# Mutating a minibinder against the molybdopterin synthase sulfur carrier subunit

The target was the molybdopterin synthase sulfur carrier subunit from a Chloroflexota bacterium.

Target sequence: MFSVKIIFFSILREKLNLREIFIECEKNTTLIQAIEILQKQIDIADYDLKSCMFAVNQKYVENSYILNENDEIAVIPPVSGGSNIIE

Starting minibinder: GREERKQAAIRLVEESVAAPDDVLLGNLKRIVRALNPLKGDPEIQKAAKQARVSASILLQKIEEGPDANSPEGRREMALIRAALVRFQDLAQ

This is the structural model for those sequences.
């Protein structure tokens, strides 16, 4: 198990009243798997993380990116009126 | 529709690639919302996604206090420009 940091942006920061959290990941956890863990751990029932963009260490990566210890995942909600993620 | 969105993306890239910093900063929200890659090319899509991610990060950093001229702001602007250049090159 290793720890990764989740950094919340904009409206998510407000809804959660949290700037960041840490989640525990197993070896070979991918970005998309980590987002699924986050969705289950954080009660944001009125918000779907699938509409967000994600960055690891400030860079766009594919959903299959395998996380490393101390990676920082930015959760970037859509700017008003748009979806950042389609499939 | 779709053709209009594609042409808007191409024009946005043309405006932004070599623009002065103030023009690029004014385009950040447009980059996040409207920069859609040409269909069927994963590398164009990747370049567009990188530009959108970097623009979003810069918007958040500006809200938090550091301005666009900070070391972090300058790095994000450079990443945006590089991604837009790649998009333009691939879309040719």
């Amino acid at each position: 198990m290793f720890s990764v940091k989740i950094i919340f942006f904009s409206i998510l920061r407000e809804k959660l009243n949290l700037r960041e959290i840490f989640i525990e990941c197993e070896k070979n956890t991918t970005l998309i798997q980590a987002i699924e863990i986050l969705q289950k751990q954080i009660d944001i029932a009125d918000y779907d993380l699938k509409s967000c963009m994600f960055a690891v260490n400030q860079k766009y990566v594919e959903n299959s990116y395998i996380l490393n210890e101390n990676d920082e995942i930015a959760v970037i909600p859509p700017v008003s009126g748009g979806s950042n993620i389609i499939e | 529709g779709r053709e209009e969105r594609k042409q808007a993306a191409i024009r946005l890239v043309e405006e932004s690639v070599a623009a002065p910093d103030d023009v690029l900063l004014g385009n950040l929200k447009r980059i996040v919302r409207a920069l859609n890659p040409l269909k069927g090319d994963p590398e164009i899509q990747k370049a567009a996604k990188q530009a959108r991610v970097s623009a979003s990060i810069l918007l958040q950093k500006i809200e938090e206090g550091p301005d666009a001229n900070s070391p972090e702001g300058r790095r994000e602007m450079a990443l945006i420009r590089a991604a837009l250049v790649r998009f333009q090159d691939l879309a040719q």

Every structure and outcome described here was computed, and none was measured.

## Glutamine in place of Arg33, threonine in place of Lys49, methionine in place of Val53

The first mutant, with glutamine at binder position 33, threonine at 49 and methionine at 53, came out behind the starting design in the prediction. Arg33, on helix 2, had rested against the target's Val79. On helix 3, Lys49 and Val53 had shared the target's Tyr60, with the valine also touching the target's Met53. The mutant could not be placed reliably on the target, and no single mutation could be blamed.

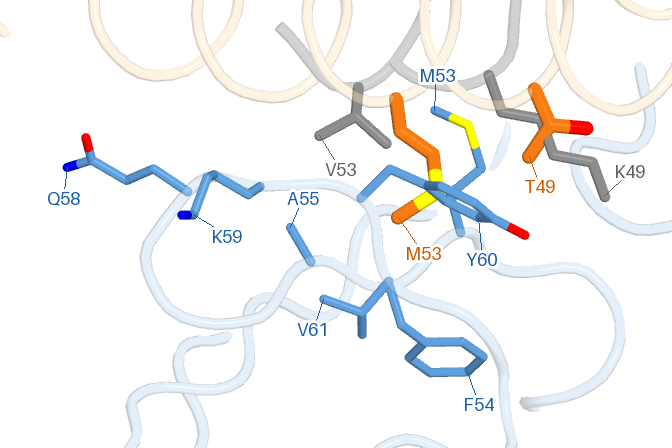
Methionine in place of Val53 and threonine in place of Lys49, laid onto the earlier pose, with old side chains gray, new ones orange and target residues, including Met53 and Tyr60, blue. Only one of the repeated predictions is pictured each time, with dashes for its possible hydrogen bonds; only those that persist from model to model count as bonds in the text.

## Tyrosine in place of Gln50, leucine in place of Lys61, aspartate in place of Glu64

Together, tyrosine at 50, leucine at 61 and aspartate at 64 were expected to hurt. Gln50 had lain against the target's Tyr60 and hydrogen-bonded to its backbone, Glu64 had formed a salt bridge with the target's Arg13, and Lys61 had no regular partner. No dependable binding arrangement emerged. Losing the glutamine's amide was one plausible cause.

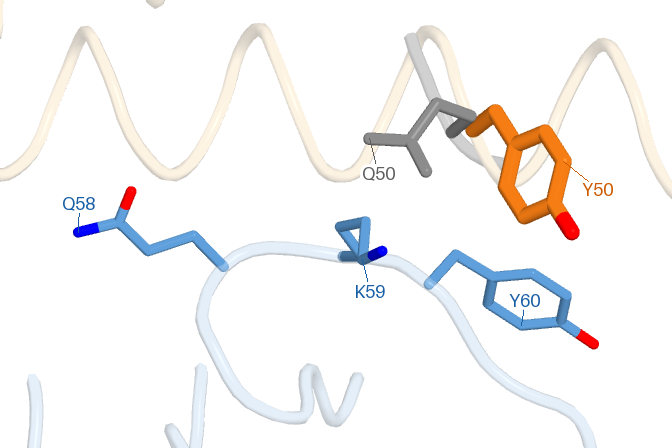
Tyrosine in place of Gln50, laid onto the earlier pose near the target's Gln58, Lys59 and Tyr60.

## Serine in place of Gln60

Serine alone at position 60 was computed to be unfavorable. The glutamine had leaned on the target's Phe9 and hydrogen-bonded to the backbone of neighboring Ser10. Serine may have been too short to do both jobs, although the mutant's placement was too uncertain to show this.

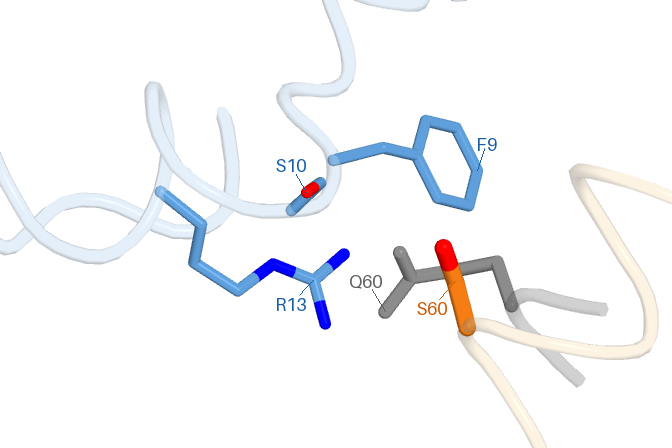
Serine in place of Gln60, beside the target's Phe9, Ser10 and Arg13.

## Phenylalanine in place of Arg33, serine in place of Gln60, aspartate in place of Glu64

The same serine, joined by phenylalanine at 33 and aspartate at 64, came out level with the starting design. The binder shifted, and Phe33 touched the target's Ile85 as well as its Val79. Ser60 still met the target's Phe9 but lacked the backbone hydrogen bond, while Asp64 kept the salt bridge to the target's Arg13. The added hydrophobic contact may have offset the cost of the serine. None of these mutations was kept.

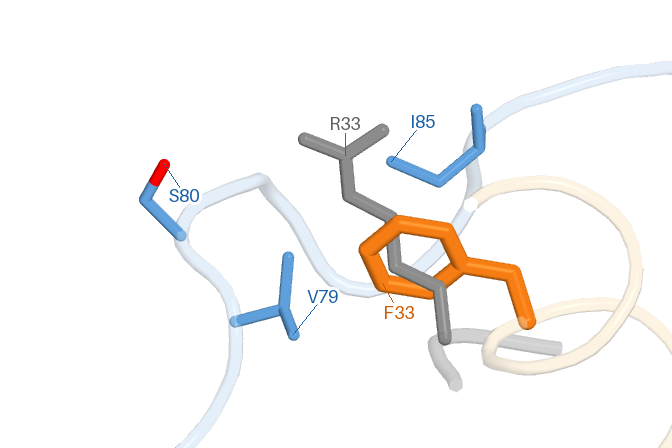
Phenylalanine in place of Arg33, with the target's Val79, Ser80 and Ile85.

## Threonine in place of Val17

Threonine at position 17 was computed to be neutral. Neither side chain made lasting contact with the target from this site on helix 1, and the two are similar in size and branching. The starting sequence remained the best design so far.

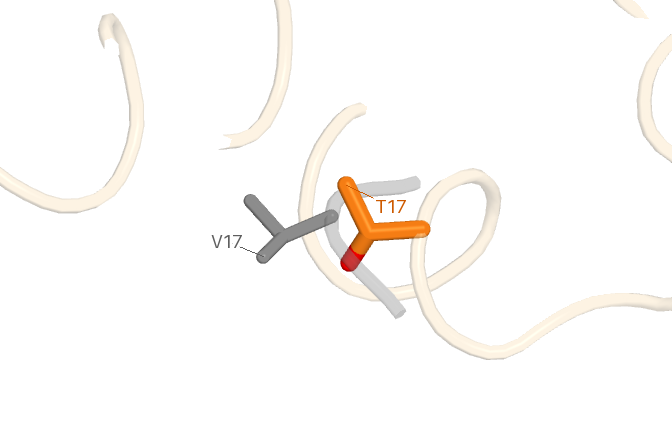
Threonine in place of Val17, with no target residue near enough to draw.

## Tyrosine in place of Val53

A lone tyrosine at position 53 came out behind in the prediction. The binder's valine had sat against the target's Met53 and Tyr60, and with tyrosine there was no well-defined complex. A large, rigid ring probably did not fit the space that the compact valine had occupied.

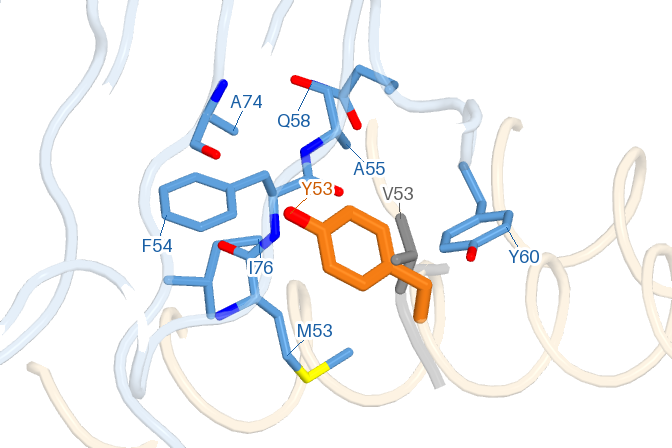
Tyrosine in place of Val53, among the target's Met53, Ala55, Tyr60 and Ile76.

## Leucine in place of Arg33, proline in place of Arg52, alanine in place of Ile57

The combination of leucine at 33, proline at 52 and alanine at 57 was expected to hurt. Arg33 had touched the target's Val79, Arg52 its Met53, and Ile57 its Phe9 and Gln58. The mutant had no trustworthy pose. Proline lacks the backbone amide hydrogen that a helix relies on and may have distorted helix 3, while alanine gave up most of the isoleucine's packing surface, but these effects were not separated.

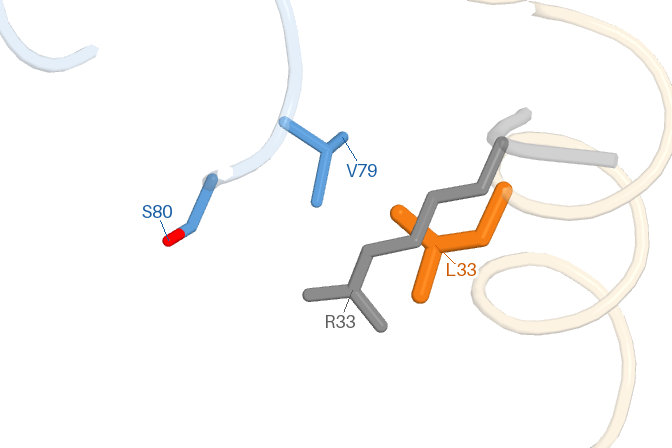
Leucine in place of Arg33, laid onto the earlier pose by the target's Val79 and Ser80.

## Glutamate in place of Gln50, tyrosine in place of Val53, leucine in place of Gln60

With glutamate at 50, tyrosine at 53 and leucine at 60, the mutant was computed to be unfavorable. Its position on the target was unresolved. The tyrosine had already been detrimental alone, and this mutant also replaced the glutamines that had hydrogen-bonded to the target's backbone at Tyr60 and Ser10.

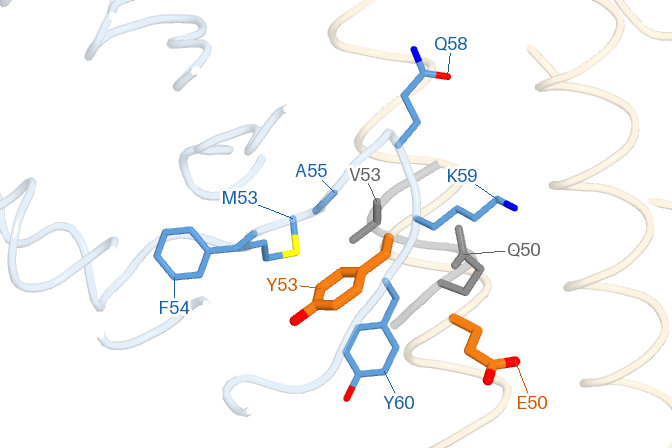
Tyrosine in place of Val53 and glutamate in place of Gln50, near the target's Met53, Lys59 and Tyr60.

## Histidine in place of Lys61

Histidine at 61 was expected to make little difference and was not kept. Like the lysine, it found no steady partner on the target. The binder's Val53 lost touch with the target's Tyr60, at no evident cost.

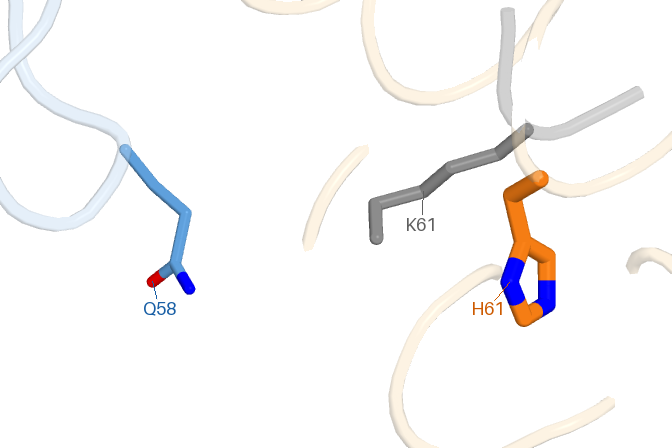
Histidine in place of Lys61, near the target's Gln58.

## Leucine in place of Lys49, aspartate in place of Glu64, methionine in place of Glu76

The mutant with leucine at 49, aspartate at 64 and methionine at 76 came out ahead in the prediction and became the best design so far. Leu49 lay against the target's Tyr60, as the lysine had, and Met76 on helix 4 only grazed the target's Gln58, as the glutamate had. Asp64 now paired with both Arg13 and Arg19 of the target. That extra salt bridge may have helped, but aspartate had appeared in two earlier mutants without a gain and could not take the credit alone.

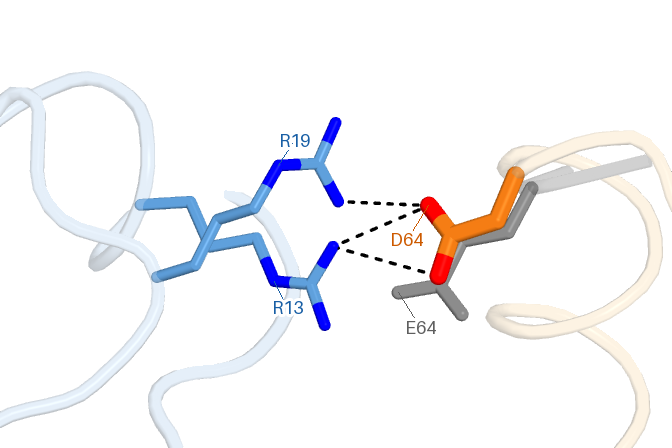
Aspartate in place of Glu64, with the target's Arg13 and Arg19.

## Phenylalanine in place of Arg52

On this new background, phenylalanine at 52 was computed to be strongly favorable, and it was carried forward. Where the arginine had touched only the target's Met53, the ring gathered its Met53, Ile76 and Val79, a hydrophobic patch that presumably suited an aromatic group better than a charged one.

The binder also shifted. On helix 4, Leu84 met the target's Val79, while Gln88 lay against the target's Pro78 and hydrogen-bonded to the backbone of its Val79. These gains apparently outweighed the loss of Gln50's hydrogen bond and of the contact between the binder's Val53 and the target's Met53.

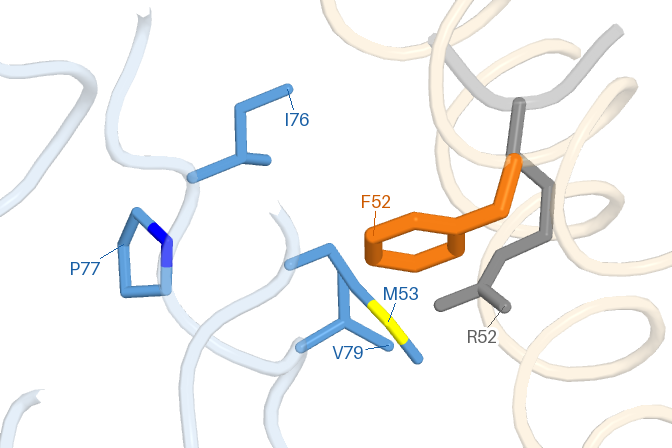
Phenylalanine in place of Arg52, with the target's Met53, Ile76, Pro77 and Val79.

## Phenylalanine in place of Lys29, valine in place of Lys46, aspartate in place of Gln60

Phenylalanine at 29, valine at 46 and aspartate at 60 left the mutant far behind the best design so far in the prediction. Phe29 lost the lysine's faint contact with the target's Ile86. Lys46 had rested on the target's Tyr60 and paired with its Glu62, whereas valine merely brushed the tyrosine. Asp60 stayed on the target's Phe9 and formed a salt bridge with its Arg13, but lost the hydrogen bond to its Ser10 backbone. The new charge pair seemingly could not cover the combined losses.

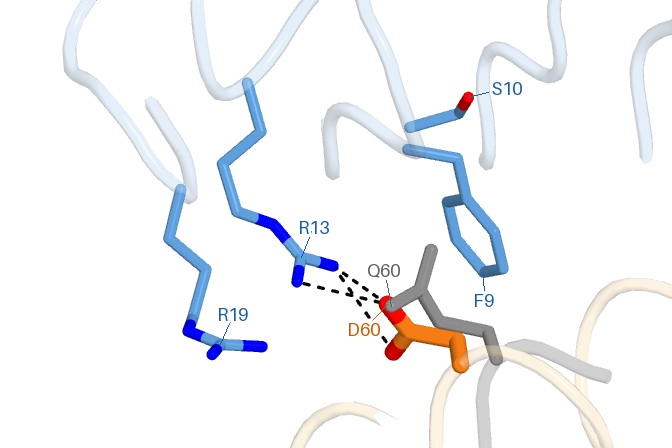
Aspartate in place of Gln60, beside the target's Phe9, Ser10, Arg13 and Arg19.

## Lysine in place of Leu49, glutamate in place of Asp64, lysine in place of Met77

Restoring Lys49 and Glu64 while introducing lysine at 77 was expected to help, and this mutant became the best design so far. Lys49 covered the target's Met53 and Tyr60 just as leucine had, probably using its long aliphatic stem. Asp64 had by now been pairing only with the target's Arg13, and the longer glutamate reached its Arg19 too. Position 77 had no steady target contact before or after, and Lys46 lost its hold on the target's Tyr60 and Glu62. The recovered salt bridge was the most visible explanation, though an indirect effect of Lys77 remained possible.

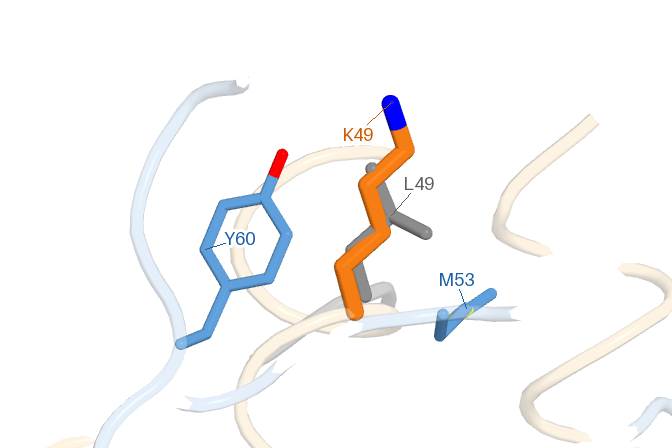
Lysine in place of Leu49, with the target's Met53 and Tyr60.

## Tyrosine in place of Gln50

By itself, tyrosine at 50 was computed to be highly unfavorable. The glutamine had sat against the target's Tyr60, and the mutant no longer settled into a credible complex. Since Gln50's hydrogen bond had already gone, the bulk of the new ring seemed the likelier problem.

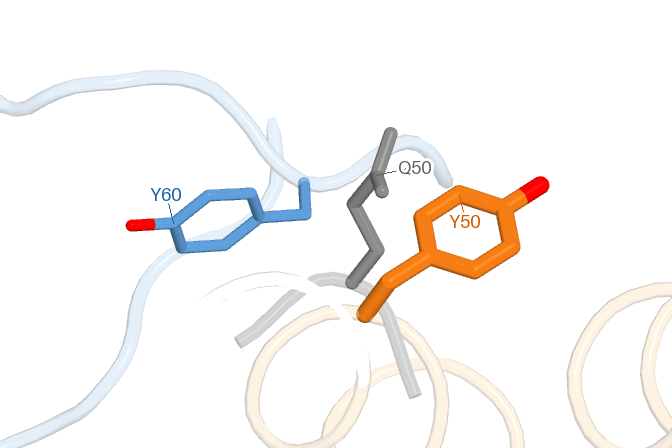
Tyrosine in place of Gln50, next to the target's Tyr60.

## Lysine in place of Gln50, valine in place of Ile57, isoleucine in place of Leu79

A mutant carrying lysine at 50, valine at 57 and isoleucine at 79 came out about even and was not retained. Lys50 stayed on the target's Tyr60, suggesting that a flexible chain fitted where a ring had not, and Val57 preserved the contacts with the target's Phe9 and Gln58. Ile79 let go of the target's Ile86, and Gln60 of its Arg13. Meanwhile Lys46 regained its salt bridge to the target's Glu62, and the binder's Val85 met the target's Gly82.

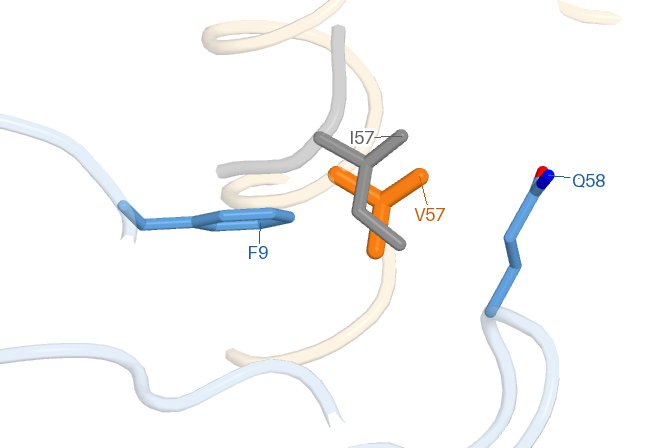
Valine in place of Ile57, with the target's Phe9 and Gln58.

## Threonine in place of Val17, arginine in place of Gln60, glutamine in place of Met76

Threonine at 17, arginine at 60 and glutamine at 76 were jointly computed to be neutral and were left out. Positions 17 and 76 had no steady partners either way. Arg60 remained on the target's Phe9 and hydrogen-bonded to the backbone of its Phe8 instead of Ser10, but brought positive charge close to its Arg13 and Arg19. That repulsion may have cancelled gains elsewhere: Gln50 recovered its hydrogen bond, Val53 touched the target's Met53 again, and Ser56 reached the target's Phe9.

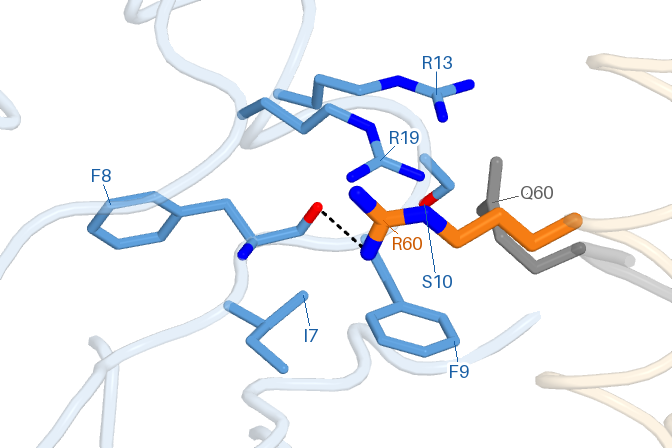
Arginine in place of Gln60, among the target's Phe8, Phe9, Ser10, Arg13 and Arg19.

## Asparagine in place of Gln60

Asparagine at 60 was expected neither to help nor to hurt, so glutamine stayed. The shorter amide still lay on the target's Phe9 and hydrogen-bonded to its Arg13 rather than its Ser10 backbone. One polar contact appeared to stand in for the other.

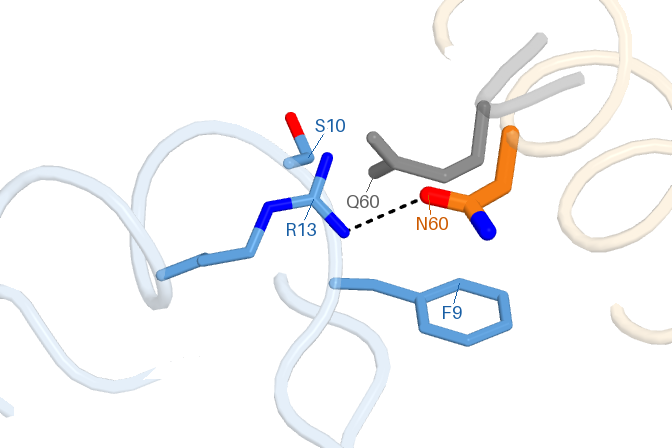
Asparagine in place of Gln60, beside the target's Phe9, Ser10 and Arg13.

## Valine in place of Leu79

Valine at binder position 79 came out level in the prediction and was not adopted. The smaller side chain lost the leucine's contact with the target's Ile86, which suggested that this contact contributed little.

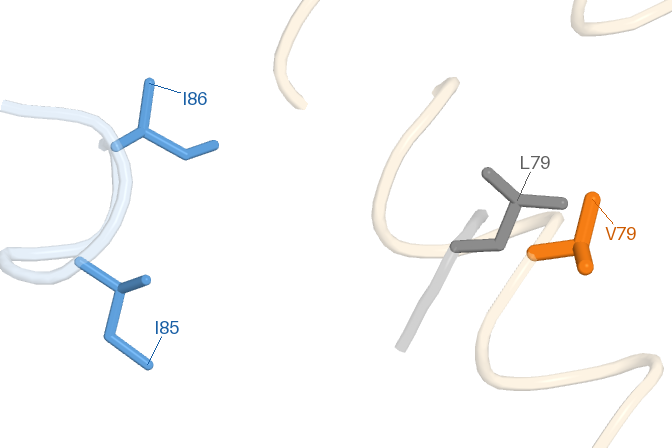
Valine in place of Leu79, near the target's Ile85 and Ile86.

## The final design

The best design overall differed from the start by phenylalanine in place of Arg52, methionine in place of Glu76 and lysine in place of Met77. It came out far ahead of the starting design in the prediction, with a confidently modelled interface.

Final sequence: GREERKQAAIRLVEESVAAPDDVLLGNLKRIVRALNPLKGDPEIQKAAKQAFVSASILLQKIEEGPDANSPEGRRMKALIRAALVRFQDLAQ

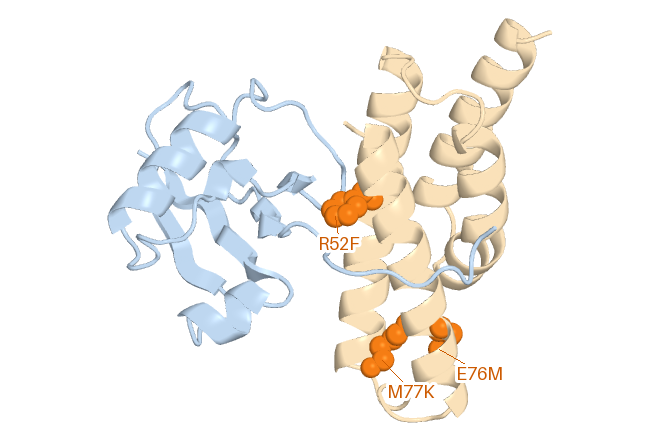
The whole final complex, with the target pale blue, the binder pale orange and side chains that differ from the start as orange spheres.

## What this target wants from a binder

The predictions favored an interface carried by helix 3, above all with phenylalanine at 52 against the target's Met53, Ile76 and Val79. This was the only gain traced to a single mutation, and it brought Leu84 and Gln88 of helix 4 onto the target's loop around Val79.

Around the target's Tyr60, they favored an aliphatic stretch at 49 (lysine or leucine), a flexible chain at 50 (glutamine or lysine) and a compact valine at 53. Near the target's Phe9, they accepted isoleucine or valine at 57 and a hydrogen-bonding amide at 60. An acid at 64 that reached both of the target's nearby arginines, Arg13 and Arg19, accompanied the other two gains, although it was never tested alone.

The predictions argued against tyrosine at 50 or 53 and against serine alone at 60. Proline at 52 and aspartate at 60 also looked worth avoiding, though both appeared only alongside other mutations.